Interviewer: The target is the diphtheria toxin repressor from Eubacteriales: MYQNRRYSQKKLSPSKEEYLKAIYKLSEKTQSVRSIDLAAYLGFSKPSINNAVAILQEAGLVVKPLGGEIHLTDEGRKQGQIIIAKFQLIKQFLIAYCNVNEQTASEDACKMEHIISDEATFALKKYLNQV

The starting antibody Fv, numbered sequentially along each chain, is: VH: EVQLVESGGGLVQPGGSLRLSCAASGFTFSNYEMNWVRQAPGKGLEWVSWIGSSGSETYYADSVKGRFTISRDNAKNSLSLQMNSLRDEDTAVYYCARDVWWWLVDDPGVWGQGTTVTVSS VL: DIQMTQSPSSVSASVGDRVTITCRASQGIELDLAWYQQKPGKAPKFLIYAASLKASGVPSRFSGSGSGTDFTLTISSLQPEDFATYYCLQEKTSVQTFGGGTKVEIK

The predicted pose of the binder on its target:
Amino acid sequence: MYQNRRYSQKKLSPSKEEYLKAIYKLSEKTQSVRSIDLAAYLGFSKPSINNAVAILQEAGLVVKPLGGEIHLTDEGRKQGQIIIAKFQLIKQFLIAYCNVNEQTASEDACKMEHIISDEATFALKKYLNQV
Amino acid sequence: EVQLVESGGGLVQPGGSLRLSCAASGFTFSNYEMNWVRQAPGKGLEWVSWIGSSGSETYYADSVKGRFTISRDNAKNSLSLQMNSLRDEDTAVYYCARDVWWWLVDDPGVWGQGTTVTVSS
Amino acid sequence: DIQMTQSPSSVSASVGDRVTITCRASQGIELDLAWYQQKPGKAPKFLIYAASLKASGVPSRFSGSGSGTDFTLTISSLQPEDFATYYCLQEKTSVQTFGGGTKVEIK
Repeated sequence: MYQNRRYSQKKLSPSKEEYLKAIYKLSEKTQSVRSIDLAAYLGFSKPSINNAVAILQEAGLVVKPLGGEIHLTDEGRKQGQIIIAKFQLIKQFLIAYCNVNEQTASEDACKMEHIISDEATFALKKYLNQV
Repeated sequence: EVQLVESGGGLVQPGGSLRLSCAASGFTFSNYEMNWVRQAPGKGLEWVSWIGSSGSETYYADSVKGRFTISRDNAKNSLSLQMNSLRDEDTAVYYCARDVWWWLVDDPGVWGQGTTVTVSS
Repeated sequence: DIQMTQSPSSVSASVGDRVTITCRASQGIELDLAWYQQKPGKAPKFLIYAASLKASGVPSRFSGSGSGTDFTLTISSLQPEDFATYYCLQEKTSVQTFGGGTKVEIK
């Protein structure tokens, strides 16, 4: 019933949004994420993981106690959900209405999810919602 | 699959207390905001209270503020409404309802079937 | 608090009719308006959010429009299952407010 349609995502580079999305996906069945699992999931080096987590923590999207596991904050969970929702919306459009094959649609949506404006996202959702 | 089931309604005298519960299943409860909405006999819908997905933020209608307390236990997939200092005008069917925090994430709009609270002397 | 004025309070209509229900907010609420359907003895069913977005499974004959203070729910061709009471809800503020309802009845 209460909806925050005007919610603004924290500004992150596309690469940092990929880290947040990965943390979100890994945390769907657990309360926390080990840095080693994140590194394995993304195929990135341990220093790259540590740097990204520090940036996400500074942005208030995760917390990681010294020697501990990565936990999403409420804000981090919300932003992860937005990135996934944008992916699904763009992919749906490309496949169902543009006849793009599954693999190409997934690859393109994965890139586009980081750069599409909130205005364009709402317009796309409205277009697809109307039959 | 997605279900909300209210319980705890009953007959109570003015000034009394009741605790309503709402059991959630079929979805990740901790991702959703929750509402209580009530409907007096023969009347329209009235929003009662809202709680954020973590449980740390709450809002209340003026008619219940100070008397009702919304809470949630995300580990047990449960929502609660503690109702104190009940009055005749609190007589209603009480619904719990799932909501979303943002329009793109998912559809809001799952409601329970309601539990009846009757406040009568 | 934001008051929601819903009109008409009731409408008599026949199957196949176009039905229009309006809500007016006492102050601007942008697009933060939802619509609900309720049949006697049942919980409300979610229809429309963000003024114009249909919830999953809502028939195409339902549409919502408006922004700011004036909002409309339209049923393009009324079906037997559409006889119900309809409510708008403003979601702009922390304290949310329902309209008074519109009962759609068989003529």

Designer: None of these antibodies has been made or tested; the structures and binding effects are all predictions.

Interviewer: Light L31, in CDR-L1, rests against target F122. Would L31F make the antibody bind any differently?

Designer: No, predicted binding is essentially the same. The ring lies against target N4 and R5 instead, and light D32 gains a hydrogen bond to that asparagine. The gains may offset the lost contact.

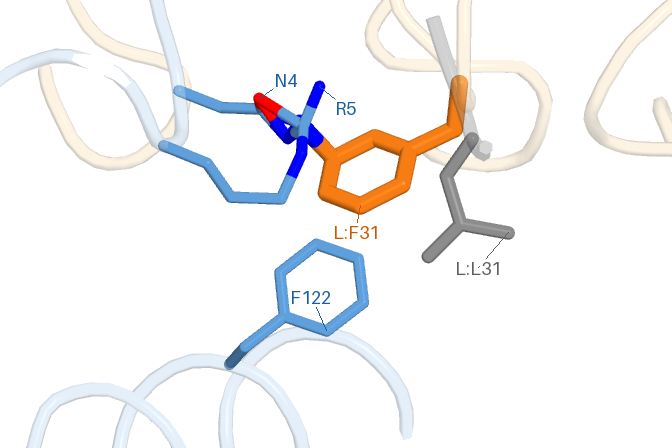
Light L31F near target N4, R5 and F122, with the old side chain gray, the new one orange and target residues blue. These views use one predicted model apiece and draw its polar contacts as dashes; the text counts only contacts that most of the models share.

Interviewer: Light L53, in CDR-L2, touches target K125, K126 and N129. Would you expect L53V to destabilise the complex?

Designer: Yes, likely severely. No reliable binding arrangement emerges, but the shorter, beta-branched valine may be unable to reach along this target helix.

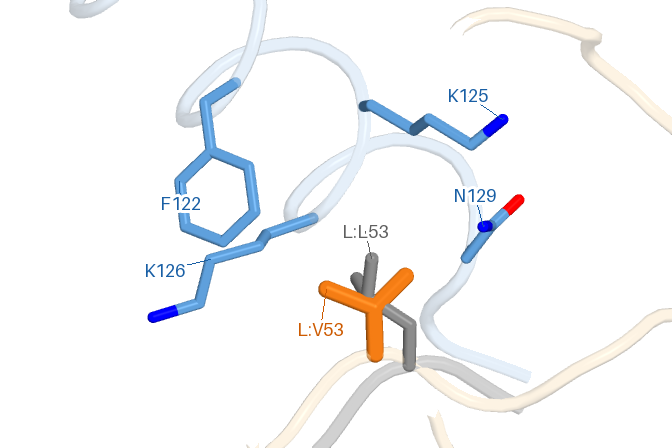
Light L53V beside target K125, K126 and N129.

Interviewer: Back at light L31, against target F122, how does L31P alter recognition?

Designer: Predicted recognition is about unchanged. Proline makes no consistent target contact, which suggests the leucine's contribution is dispensable. The parent sequence stays.

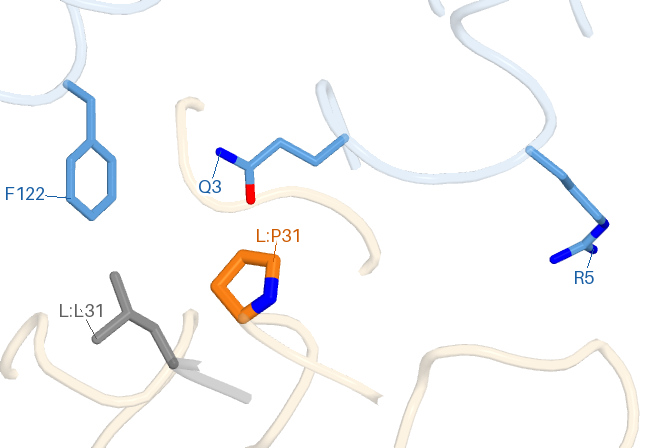
Light L31P with target Q3, R5 and F122.

Interviewer: Heavy W103, in CDR-H3, lies against target T121, F122 and K125. What is the expected affinity change for W103D?

Designer: A large predicted decrease, with no dependable placement on the target. A small, charged aspartate probably cannot replace the ring's broad nonpolar surface, even with a lysine nearby.

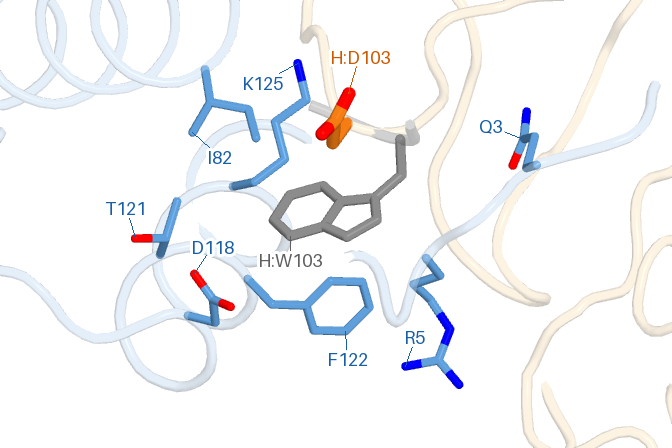
Heavy W103D overlaid on the parent's pose, near target T121, F122 and K125.

Interviewer: Its neighbour, heavy L104, sits among target A85, K86, T121 and K125. Would L104E bind any differently?

Designer: Yes, it is predicted to bind far more weakly, and its position becomes uncertain. Leucine probably uses the hydrocarbon stems of those lysines, where burying a carboxylate would be costly.

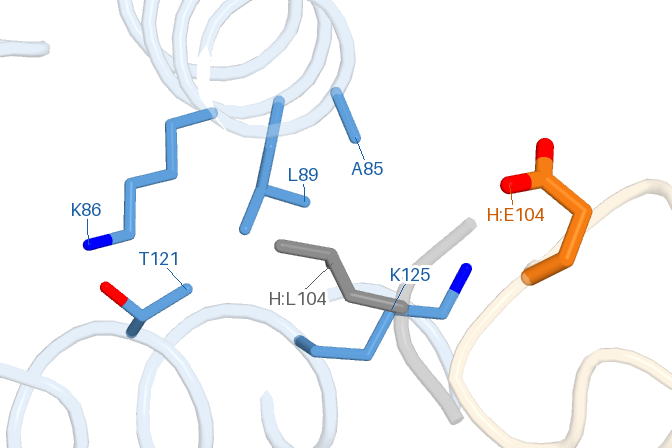
Heavy L104E overlaid on the parent's pose, among target A85, K86, T121 and K125.

Interviewer: Light E91, in CDR-L3, contacts target M1. Would you expect E91L to destabilise the complex?

Designer: No, the complex is likely stabilised, and this becomes the parent sequence. Leucine only grazes target R5, while heavy W101 loses its hydrogen bond to target Q81, so the contacts do not explain the gain. Removing a partly buried charge may help.

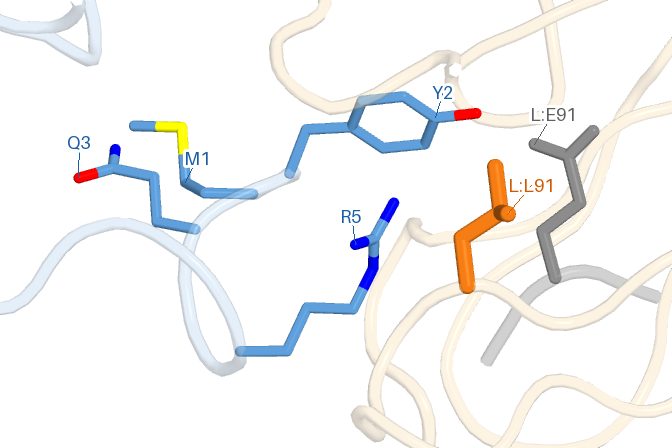
Light E91L with target M1 and R5.

Interviewer: Light S52, in CDR-L2, just brushes target F122, K126 and N129. How does S52P alter recognition?

Designer: Hardly at all in the prediction, so serine stays. Proline settles against target K126, apparently too modest a contact to matter.

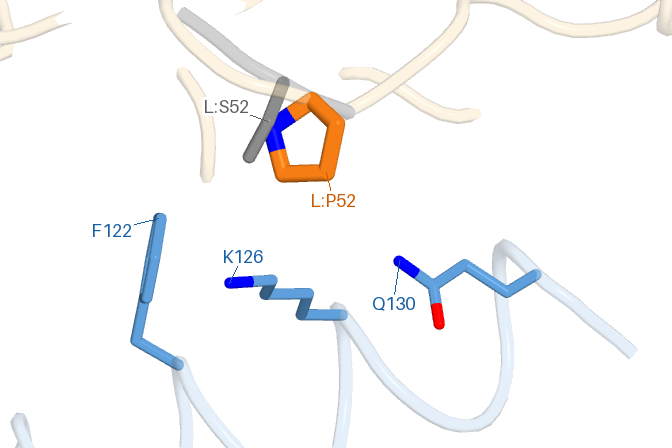
Light S52P near target F122 and K126.

Interviewer: Heavy N31, in CDR-H1, lies against and hydrogen-bonds to target Y24 and R77, while its backbone bonds to target Q81. What should N31P do to affinity?

Designer: A steep decrease is expected, and no convincing complex forms. Proline lacks both the side-chain amide and a backbone NH, so it probably dismantles this network, and may also distort the loop.

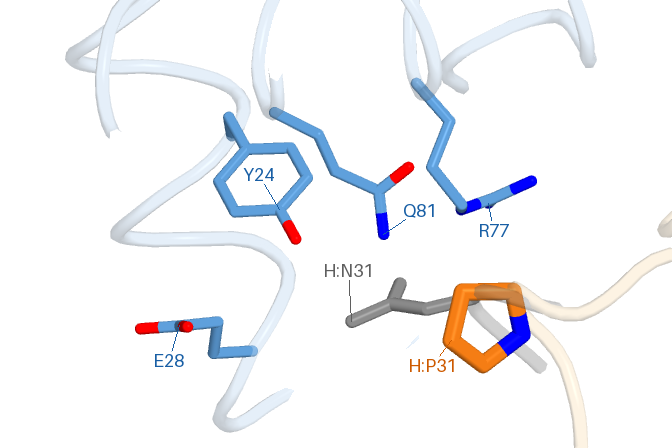
Heavy N31P with target Y24, R77 and Q81.

Interviewer: Light L31 still touches target F122. With light E91L in place, would L31F make any difference to binding?

Designer: No, essentially none is predicted, and leucine stays. The phenylalanine now meets target R6, as does heavy W102. Light position 31 appears tolerant.

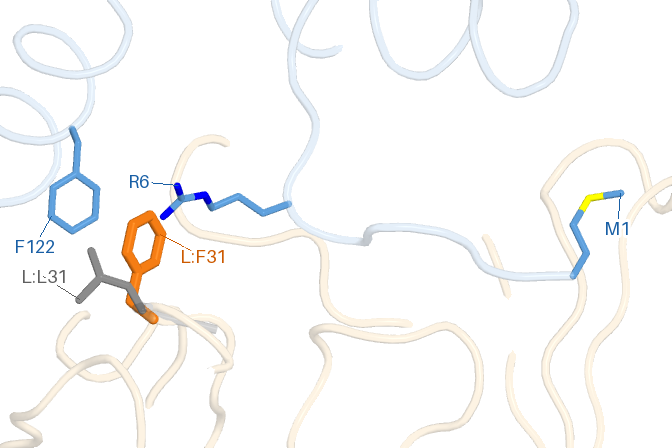
Light L31F near target M1, R6 and F122.

Interviewer: Light S94, in CDR-L3, scarcely reaches target R5. Would S94H destabilise the complex?

Designer: No, it likely stabilises it, and joins the parent sequence. Histidine lies against target R6, and salt bridges appear from heavy D99 to target R6 and from light E30 to target R5. The ring may help organise this arginine-bearing loop.

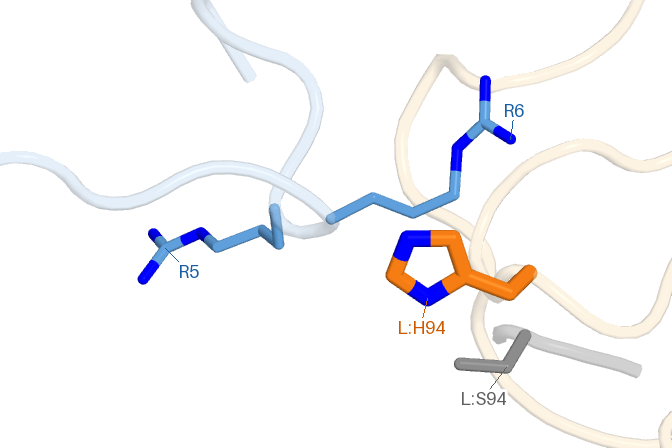
Light S94H beside target R5 and R6.

Interviewer: With light H94 against target R6, how does H94M alter recognition?

Designer: Predicted recognition worsens. Methionine contacts target R5 instead, and that arginine loses its salt bridge to light E30. A flexible chain may hold the loop less well than a flat ring.

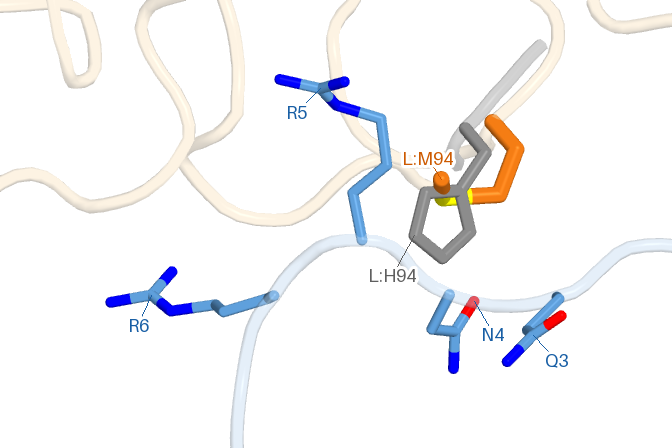
Light H94M with target N4, R5 and R6.

Interviewer: And what affinity change is expected if light H94D replaces that same ring on target R6?

Designer: A large decrease is predicted, so histidine stays. Aspartate forms salt bridges with both target R5 and R6, though heavy W101 leaves target Y7. The contacts do not readily explain such a loss; perhaps the bridges cannot repay the cost of stripping water from the charges.

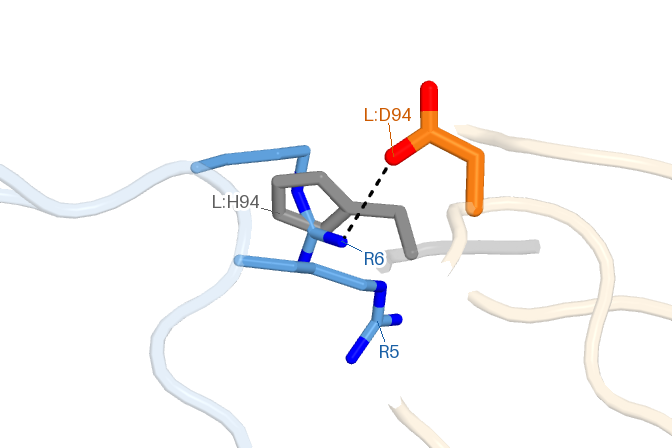
Light H94D beside target R5 and R6.

Interviewer: Light L53 now touches target F122 as well as K125, K126 and N129. Would L53P bind any differently?

Designer: Yes, far more weakly by prediction, with no trustworthy bound structure. Like valine, proline probably lacks leucine's reach, and it also constrains the backbone.

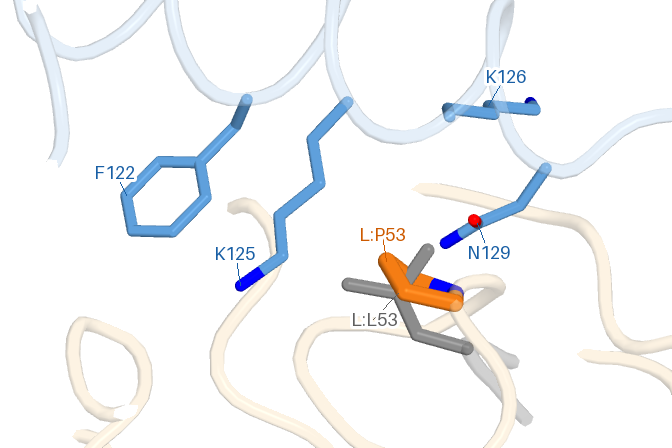
Light L53P with target F122, K125, K126 and N129.

Interviewer: Heavy G52, in CDR-H2, lightly skims target D74. Would you expect G52D to destabilise the complex?

Designer: Yes, likely by a lot. The new carboxylate sits close to that of target D74, suggesting repulsion. The bridge from light E30 to target R5 also disappears.

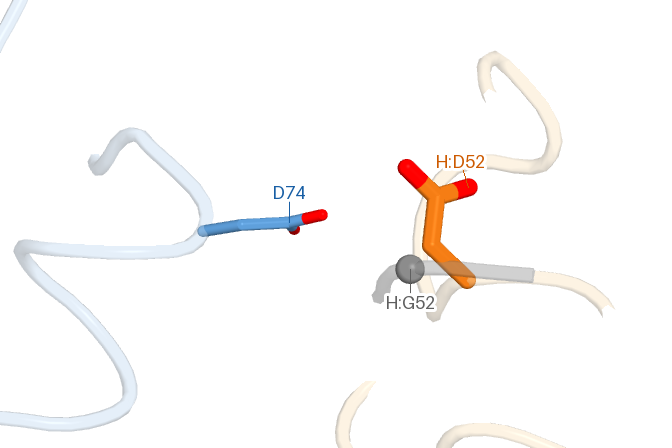
Heavy G52D beside target D74.

Interviewer: How does heavy G52A, at that same glancing contact with target D74, alter recognition?

Designer: Modelled recognition is much the same, so glycine stays. Alanine also just grazes target D74, which gains a hydrogen bond from heavy S56. A methyl seems to fit, implicating aspartate's charge or greater size.

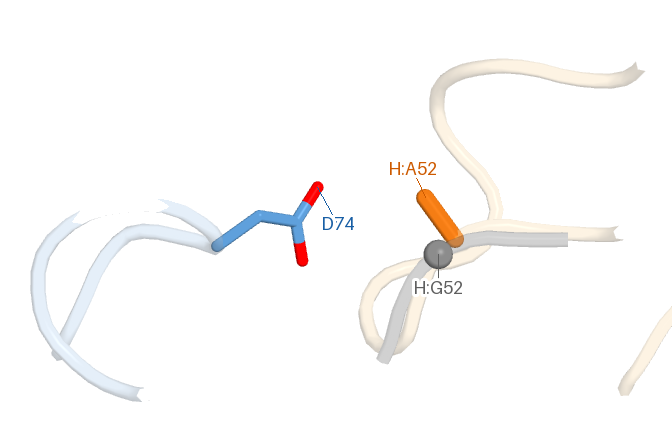
Heavy G52A beside target D74.

Interviewer: Heavy D99, in CDR-H3, forms a salt bridge with target R6. What is the expected affinity change for D99E?

Designer: A predicted increase, and the change is carried forward. Glutamate gives up that bridge and only brushes target R5. However, heavy W102 gains contact with target F122 and K125, including a backbone hydrogen bond to the lysine, while heavy W103 leaves target Y2 and F122. The extra methylene may help by reseating the loop.

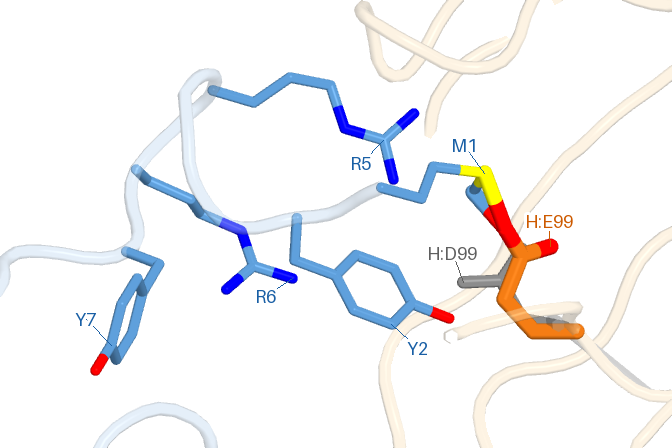
Heavy D99E near target Y2, R5 and R6.

Interviewer: Light T93, in CDR-L3, lies against target R5 and hydrogen-bonds to it through its own backbone. Would T93N bind any differently?

Designer: Yes, the variant is predicted to bind more weakly. Asparagine makes only faint contact with target R6, and heavy V105 loses target Q88. Threonine's branched shape may keep the backbone positioned for its bond.

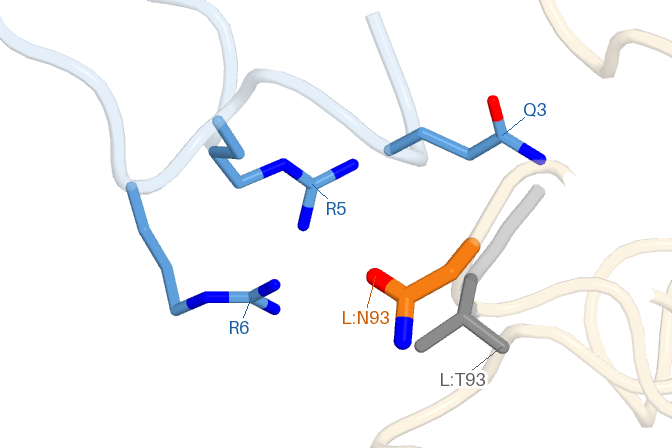
Light T93N near target R5 and R6.

Interviewer: Which variant comes out best overall?

Designer: The one combining light E91L, light S94H and heavy D99E. Its predicted binding is far better than the starting antibody's, with moderate confidence in the modelled interface. Its sequence is: VH: EVQLVESGGGLVQPGGSLRLSCAASGFTFSNYEMNWVRQAPGKGLEWVSWIGSSGSETYYADSVKGRFTISRDNAKNSLSLQMNSLRDEDTAVYYCAREVWWWLVDDPGVWGQGTTVTVSS VL: DIQMTQSPSSVSASVGDRVTITCRASQGIELDLAWYQQKPGKAPKFLIYAASLKASGVPSRFSGSGSGTDFTLTISSLQPEDFATYYCLQLKTHVQTFGGGTKVEIK

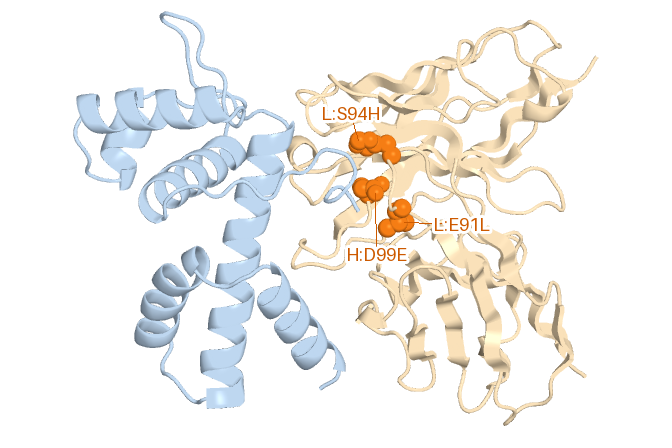
The final complex, with the target pale blue, the antibody pale orange and changed side chains as orange spheres.

Interviewer: So what does this target want from a binder?

Designer: The predictions favour large nonpolar side chains against its helices. Heavy W101 covers target K78, Q81 and I82, heavy W102 meets target F122 and K125, and heavy W103 sits among target I82, A85, K86, D118 and T121. Leucine is preferred at heavy 104 and light 53. Alongside are polar anchors: heavy N31 bonds to target Y24, E28 and R77, and heavy S53 and S54 to target D74.

Near target R5 and R6, they favour light L91, T93 and H94, with heavy E99. They disfavour shortening light L53, proline at heavy 31, and acids at heavy 52, 103 and 104 or light 94. A nearby lysine or arginine on this target is not reason enough to add a negative charge.